# Minibinder design against a SagB/ThcOx family dehydrogenase from Elizabethkingia argenteiflava

Target sequence: MSYEKLSDFLQLFYSITGEETYEVSGIEIKRSIRNIASGGGVYPTEIFIVNQRIHGLPKGVYHYEVIQEKIALVHPMENTDFNQLQYLFMASQHSKSNIDYQGASFFILFTSVLNKHSFKYQDFGILLSLLEVGEFIHSAYLSCSTLDLGGCVFGGILNDEINKFLDLRNPLHYPVVAMAVGNKA

Starting binder sequence: MTREEARELMMEIVRVAYPEATDDYENAEALVDRALDLYEETGSLEAVRNIEALKNSGIREPFIEALKRL

Structure prediction before any mutation:
Amino acid sequence: MSYEKLSDFLQLFYSITGEETYEVSGIEIKRSIRNIASGGGVYPTEIFIVNQRIHGLPKGVYHYEVIQEKIALVHPMENTDFNQLQYLFMASQHSKSNIDYQGASFFILFTSVLNKHSFKYQDFGILLSLLEVGEFIHSAYLSCSTLDLGGCVFGGILNDEINKFLDLRNPLHYPVVAMAVGNKA
Amino acid sequence: MTREEARELMMEIVRVAYPEATDDYENAEALVDRALDLYEETGSLEAVRNIEALKNSGIREPFIEALKRL
Repeated sequence: MSYEKLSDFLQLFYSITGEETYEVSGIEIKRSIRNIASGGGVYPTEIFIVNQRIHGLPKGVYHYEVIQEKIALVHPMENTDFNQLQYLFMASQHSKSNIDYQGASFFILFTSVLNKHSFKYQDFGILLSLLEVGEFIHSAYLSCSTLDLGGCVFGGILNDEINKFLDLRNPLHYPVVAMAVGNKA
Repeated sequence: MTREEARELMMEIVRVAYPEATDDYENAEALVDRALDLYEETGSLEAVRNIEALKNSGIREPFIEALKRL
């Protein structure tokens, strides 16, 4: 898969569609309007891209910086790291999986910073944050369909191991689900 | 500018960025205090920029600009 195709996917999947500018004491504040809804405009969902087979992009874990319209390298990855990650994905499944983890061009990790909403709604804020992930999953599937890509979401991921993999330091920053994305067979 | 003045400025940035998020800004106050404490402990604007709750937010760079005034 080309870097340009990844870029097209990200723009369809999750992007800024509008902006309003305000000022406080000489400091500019930009409110972004995004193509995915979020309660209160808080956006607890954070997207990570695990690049396995994108041409022209180093293999590794990237954070999607949606406001800056870029991906930022979190960690480079070696082949052994991919073998471990694919094993963790497979080990979390209770039944046979039709997912070609080795053949996937990239993975999407849908994570939530659960404490962004919990201050007002406590347990209900956690529910709202997880419901928002559903909106992101749906957008990712629509984007795959639009670009004639194959995508498959899967849950049951080992949160502690994925947290280490993403170098997450906040225990309320929670990996929710993952998606394998690639060319159609 | 004093720490208390910076704190009030950063809270006003939050209120402008998230006018509909809540009438109760307790988590925002905790976030502002965390940013101030981290900056005072480390002297590093980059450390503040890497706070998870600020990633992909409209308040991250405004917070950095406010902290530069300390």

All structures and binding outcomes described here are computed predictions, not measurements.

## 1. N56->G and S57->N

The binder's loop residue N56 hydrogen-bonds to target E46 and the backbone of Y64 and V66, while its own backbone bonds to target R34. S57 only grazes target I67.

The pair is computed to be strongly unfavorable, so the starting design stays. The variant cannot be placed reliably on the target. Glycine has no side chain to make asparagine's bonds, a plausible cause, though S57->N may contribute.

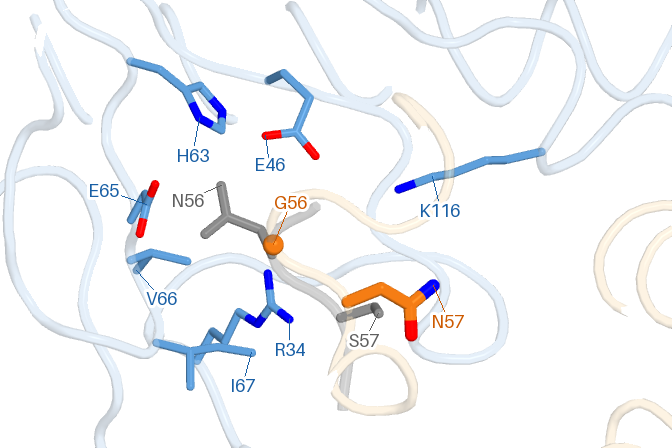
N56->G and S57->N laid onto the earlier pose near target R34, E46 and V66, with old side chains gray, new ones orange and target residues blue. The close-ups each come from a single predicted structure, whose polar contacts are dashed; the text goes by what most predictions agree on, which may be fewer bonds.

## 2. A21->L and K55->N

Both are binder loop positions. A21 lightly brushes target V42 and K120, and K55 rests against target H63.

This design is a better predicted binder, and both mutations carry forward. N55 keeps the H63 contact and adds a backbone hydrogen bond to target K116. L21 meets target V42 only lightly, and binder T22 loses target K120. The new bond may explain the gain, but neither mutation is tested alone.

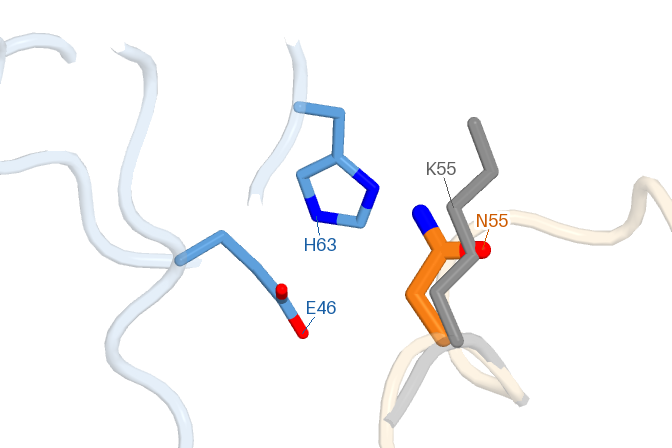
K55->N beside target E46 and H63.

## 3. N55->R and I59->L

Binder N55 lies against target H63 and bonds through its backbone to target K116. I59, in helix 4, has no consistent contact with the target.

The result is a much poorer predicted binder and is dropped. R55 keeps the old contacts and adds a hydrogen bond to H63, while L59 still makes no lasting contact. Binder E52, however, loses its hydrogen bonds to target N170 and H173. A shift in the loop could be responsible, but it cannot be assigned to either mutation.

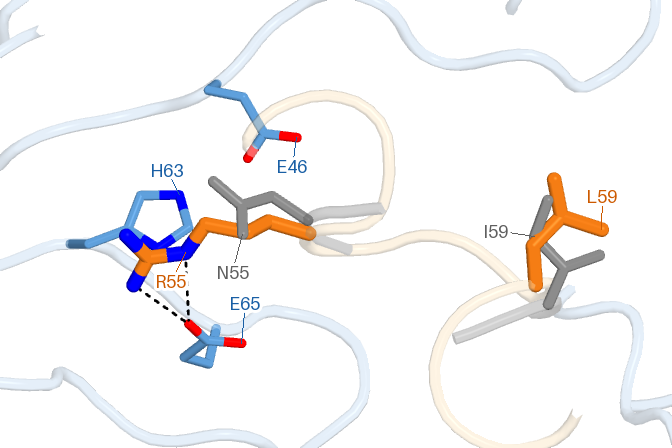
N55->R and I59->L with target E46, H63 and E65.

## 4. N56->D and E65->D

Binder N56 sits among target E46, E65 and V66, bonding to E46 and the nearby backbone. The binder's own E65, in helix 4, leans on target I27.

Though modest in shape, these changes are computed to be highly unfavorable, with no dependable pose, and are discarded. Aspartate lacks asparagine's side-chain hydrogen-bond donor and would put a negative charge beside target glutamates. The shorter D65 may also fall short of I27.

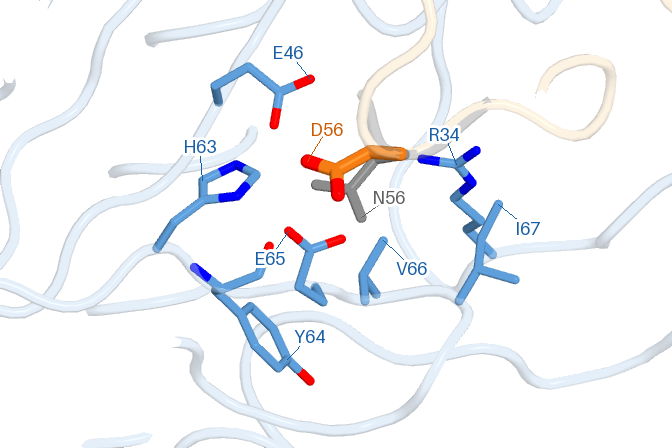
N56->D laid onto the earlier pose, with target R34, E46, Y64, E65 and V66.

## 5. A17->M and N56->I

A17, in binder helix 1, makes slight contact with target I29 and R31. Binder N56 holds its polar network around target E46.

Predicted binding is far poorer, and neither mutation is kept. The docking is too uncertain to assign contacts. Isoleucine's side chain cannot hydrogen-bond and so would probably leave the target's polar groups unsatisfied, while methionine might crowd position 17.

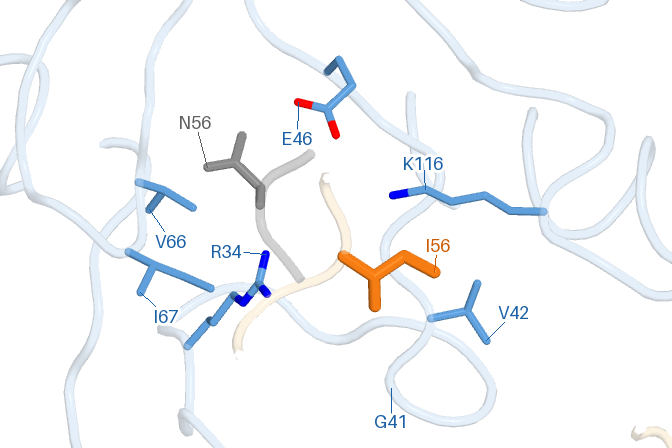
N56->I laid onto the earlier pose, near target R34, E46 and V66.

## 6. P62->A and A66->Y

In binder helix 4, P62 nestles against target I27 and I29, and A66 just reaches I27.

The computed effect is very unfavorable, with no trustworthy pose, so the best design so far stands. Alanine may give up the fit of the proline ring against these isoleucines, or tyrosine may be too bulky beside I27.

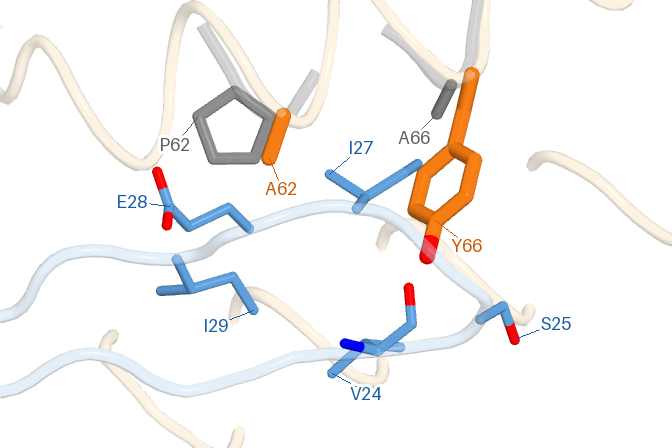
P62->A and A66->Y laid onto the earlier pose, beside target I27 and I29.

## 7. I13->S and N56->Y

Binder I13, in helix 1, covers target V24, I27 and I29. Binder N56 bonds to target R34, E46, Y64 and V66.

This variant is a far poorer predicted binder and is set aside. No convincing complex emerges. Either mutation could account for that: serine strips hydrophobic surface from a nonpolar patch, and tyrosine is probably too large to reproduce asparagine's bonds.

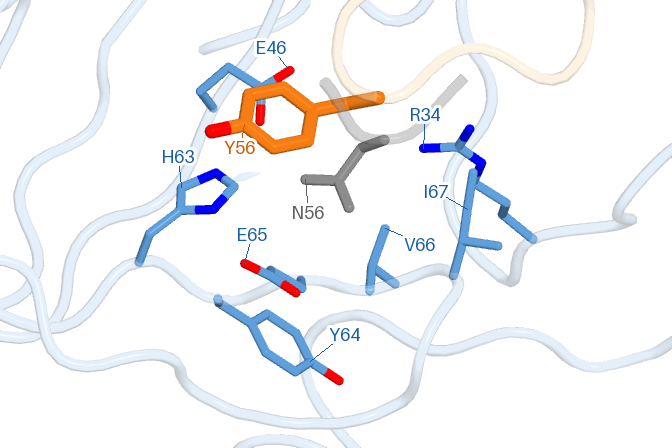
N56->Y among target R34, E46, Y64 and V66.

## 8. V16->K and R60->G

V16, in binder helix 1, fits against target Y22, V24 and I29. R60, in helix 4, skims target E65.

Together the mutations are computed to be severely unfavorable and are not retained. The binder's placement becomes uncertain. Lysine would bring a charge into a hydrophobic contact, and glycine could loosen helix 4.

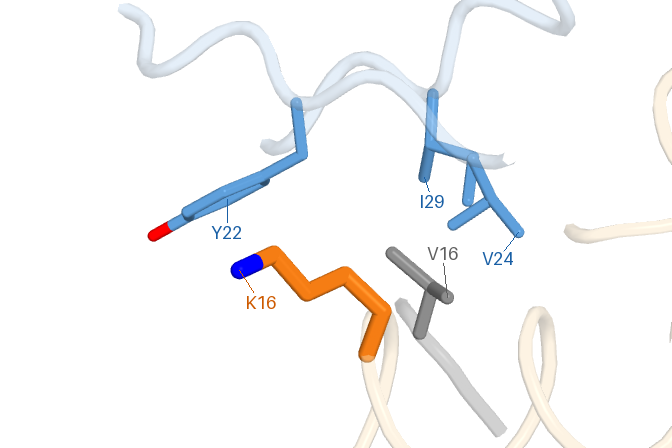
V16->K facing target Y22, V24 and I29.

## 9. E52->D and N55->R

In the binder's loop, E52 hydrogen-bonds to target N170 and H173 and rests on H173. N55 contacts target H63, with a backbone bond to K116.

The combination is computed to be favorable and becomes the best design so far. D52 keeps its bonds and now also lies against N170. R55 retains the old contacts, hydrogen-bonds to H63 and reaches target E46, whose charge complements its own. Elsewhere, binder D24 gains target K120, and binder I13 loses target I27.

Design 3 also contains R55, so arginine's value appears to depend on its neighbors. The shorter acid at 52 may accommodate it better, or I59->L may have caused the earlier drop.

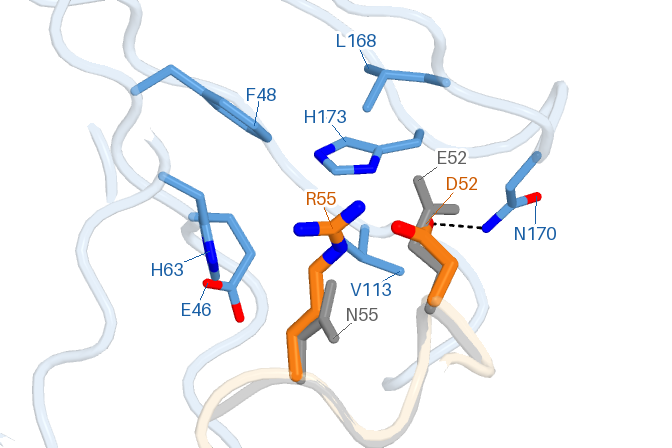
N55->R and E52->D with target E46, H63, N170 and H173.

## 10. E12->K and R55->Q

E12, in binder helix 1, lies along target V24. Binder R55 touches target E46 and hydrogen-bonds to H63 and, through its backbone, K116.

The outcome is a poorer predicted binder, which is not kept. K12 still meets V24. Q55 keeps the K116 bond and touches H63, but loses the H63 bond and the E46 contact. Binder D52 also loses its bond to target H173. New contacts from binder E20 and L21 around target K120 apparently do not compensate.

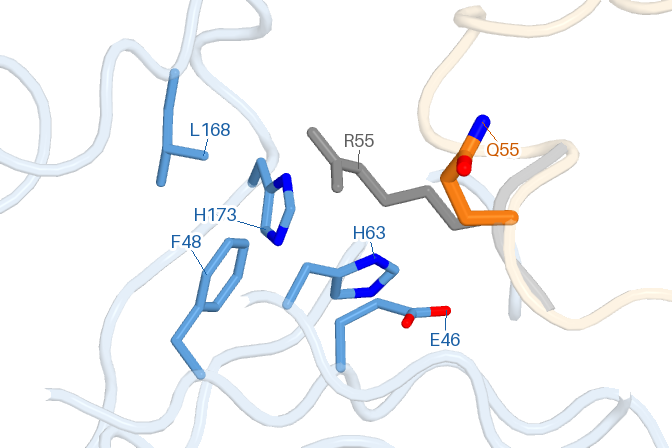
R55->Q near target E46, H63 and H173.

## 11. R55->Q and A66->V

Binder R55 spans target E46, H63 and K116, while A66 in helix 4 sits at the edge of target I27.

This pairing is computed to be unfavorable, leaving design 9 in place. Binder V66 engages I27 no more than alanine does. Q55 keeps only its contact with H63, and binder D52 no longer rests on target H173. Glutamine, shorter and neutral, probably cannot bridge this site as arginine does.

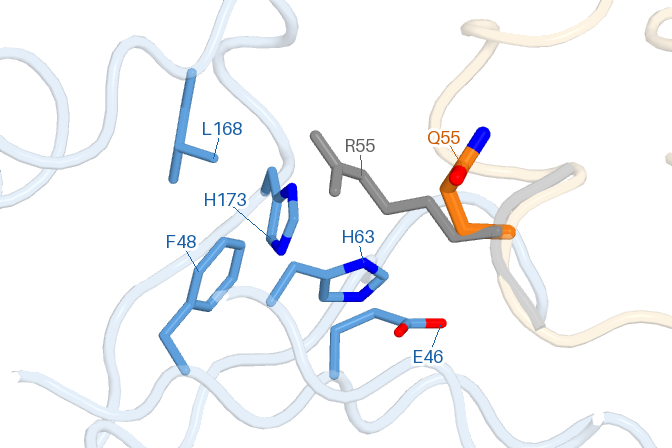
R55->Q with target E46, F48, H63 and H173.

## 12. L9->N and E20->D

Binder L9, in helix 1, presses against target I27. The loop residue E20 forms a salt bridge with target R31.

The variant is a poorer predicted binder, and both mutations are dropped. N9 only brushes target V24 and S25, while D20 loses the salt bridge and grazes target G40. Polar asparagine is likely a poor match for I27, and aspartate may be too short to reach R31.

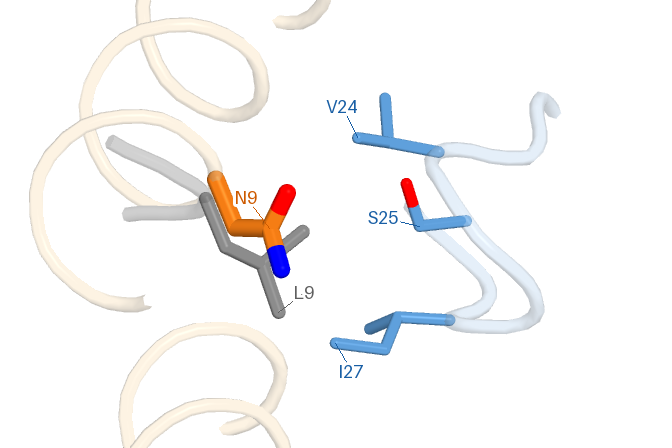
L9->N beside target V24, S25 and I27.

## 13. D24->W and R55->Q

The binder's loop residue D24 lies against target K120, and R55 engages target E46, H63 and K116.

The computed change is unfavorable, so neither is adopted. W24 trades K120 for a hydrogen bond to the backbone of K116, and Q55 retains only faint contacts. Every design with Q55 fares worse and loses the contact between binder N27 and target H117. This points to glutamine as a shared cause, although it is never tested alone.

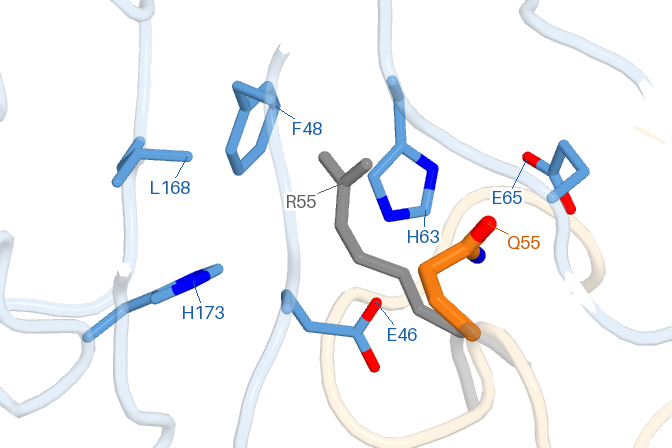
R55->Q near target E46, H63 and E65.

## 14. D23->T and D52->S

Binder D23, in a loop, just meets target K120. Binder D52 lies against target N170 and H173 and hydrogen-bonds to both.

These mutations give a poorer predicted binder and are discarded. T23 has no persistent contact, and S52 rests on target V113 without aspartate's bonds. Binder R55 also loses E46 and its bond to H63, and binder D24 loses K120. The carboxylate at 52 may therefore help position the whole loop.

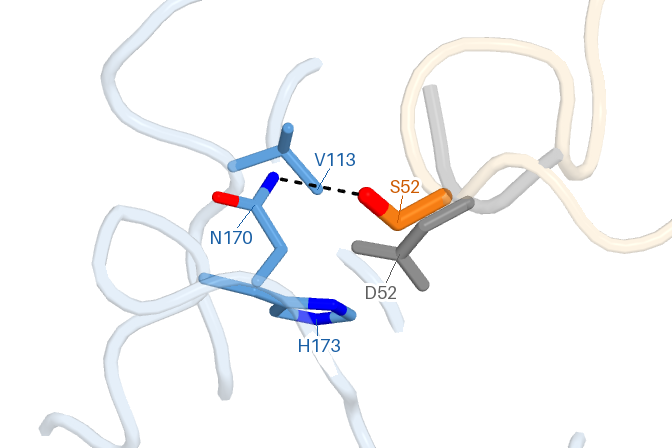
D52->S with target V113, N170 and H173.

## 15. L9->S and L21->M

Binder L9 contacts target I27 from helix 1, and the loop residue L21 sits against target V42.

The pair is computed to be unfavorable and is not kept. S9 loses I27 and only skims target V24, while M21 moves from V42 to target F119 and K120. As in design 12, a smaller polar residue at 9 gives up a hydrophobic contact, which may explain part of the decline.

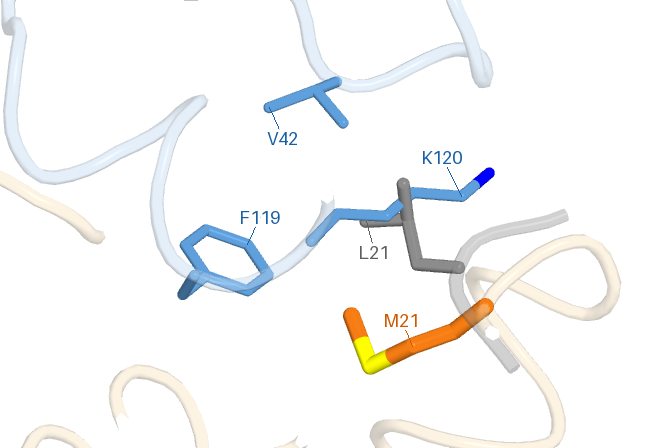
L21->M among target V42, F119 and K120.

## The best design and what the target favors

Design 9 is the best overall. It differs from the start by A21->L, E52->D and K55->R, and is a better predicted binder with a confidently modelled interface.

Final binder sequence: MTREEARELMMEIVRVAYPELTDDYENAEALVDRALDLYEETGSLEAVRNIDALRNSGIREPFIEALKRL

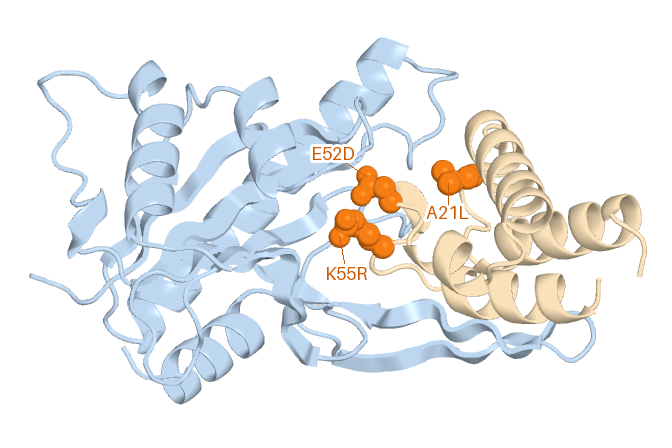
The whole final complex, with the target pale blue, the binder pale orange and side chains that differ from the start as orange spheres.

Because mutations come in pairs, preferences at single positions are inferences. The predictions favor nonpolar side chains at binder L9, I13, V16 and P62, covering the target's strand residues Y22, V24, I27 and I29. Designs that put polar or charged residues at 9, 13 or 16, or that pair a smaller residue at 62 with a bulky one at 66, all fare worse.

In the binder's polar loop, the predictions favor asparagine at 56, bonding to target E46 and the backbone of Y64 and V66. Every design replacing it loses a reliable pose. They also favor aspartate at 52, facing target N170 and H173, together with arginine at 55, facing E46 and H63. Serine at 52, glutamine at 55 and the pairing of R55 with L59 are best avoided.

Elsewhere, the favored design has binder E20 paired with target R31, binder R60 paired with target E65, and binder L21 against target V42. Variants that shorten or remove those charged side chains, or put methionine at 21, are poorer predicted binders.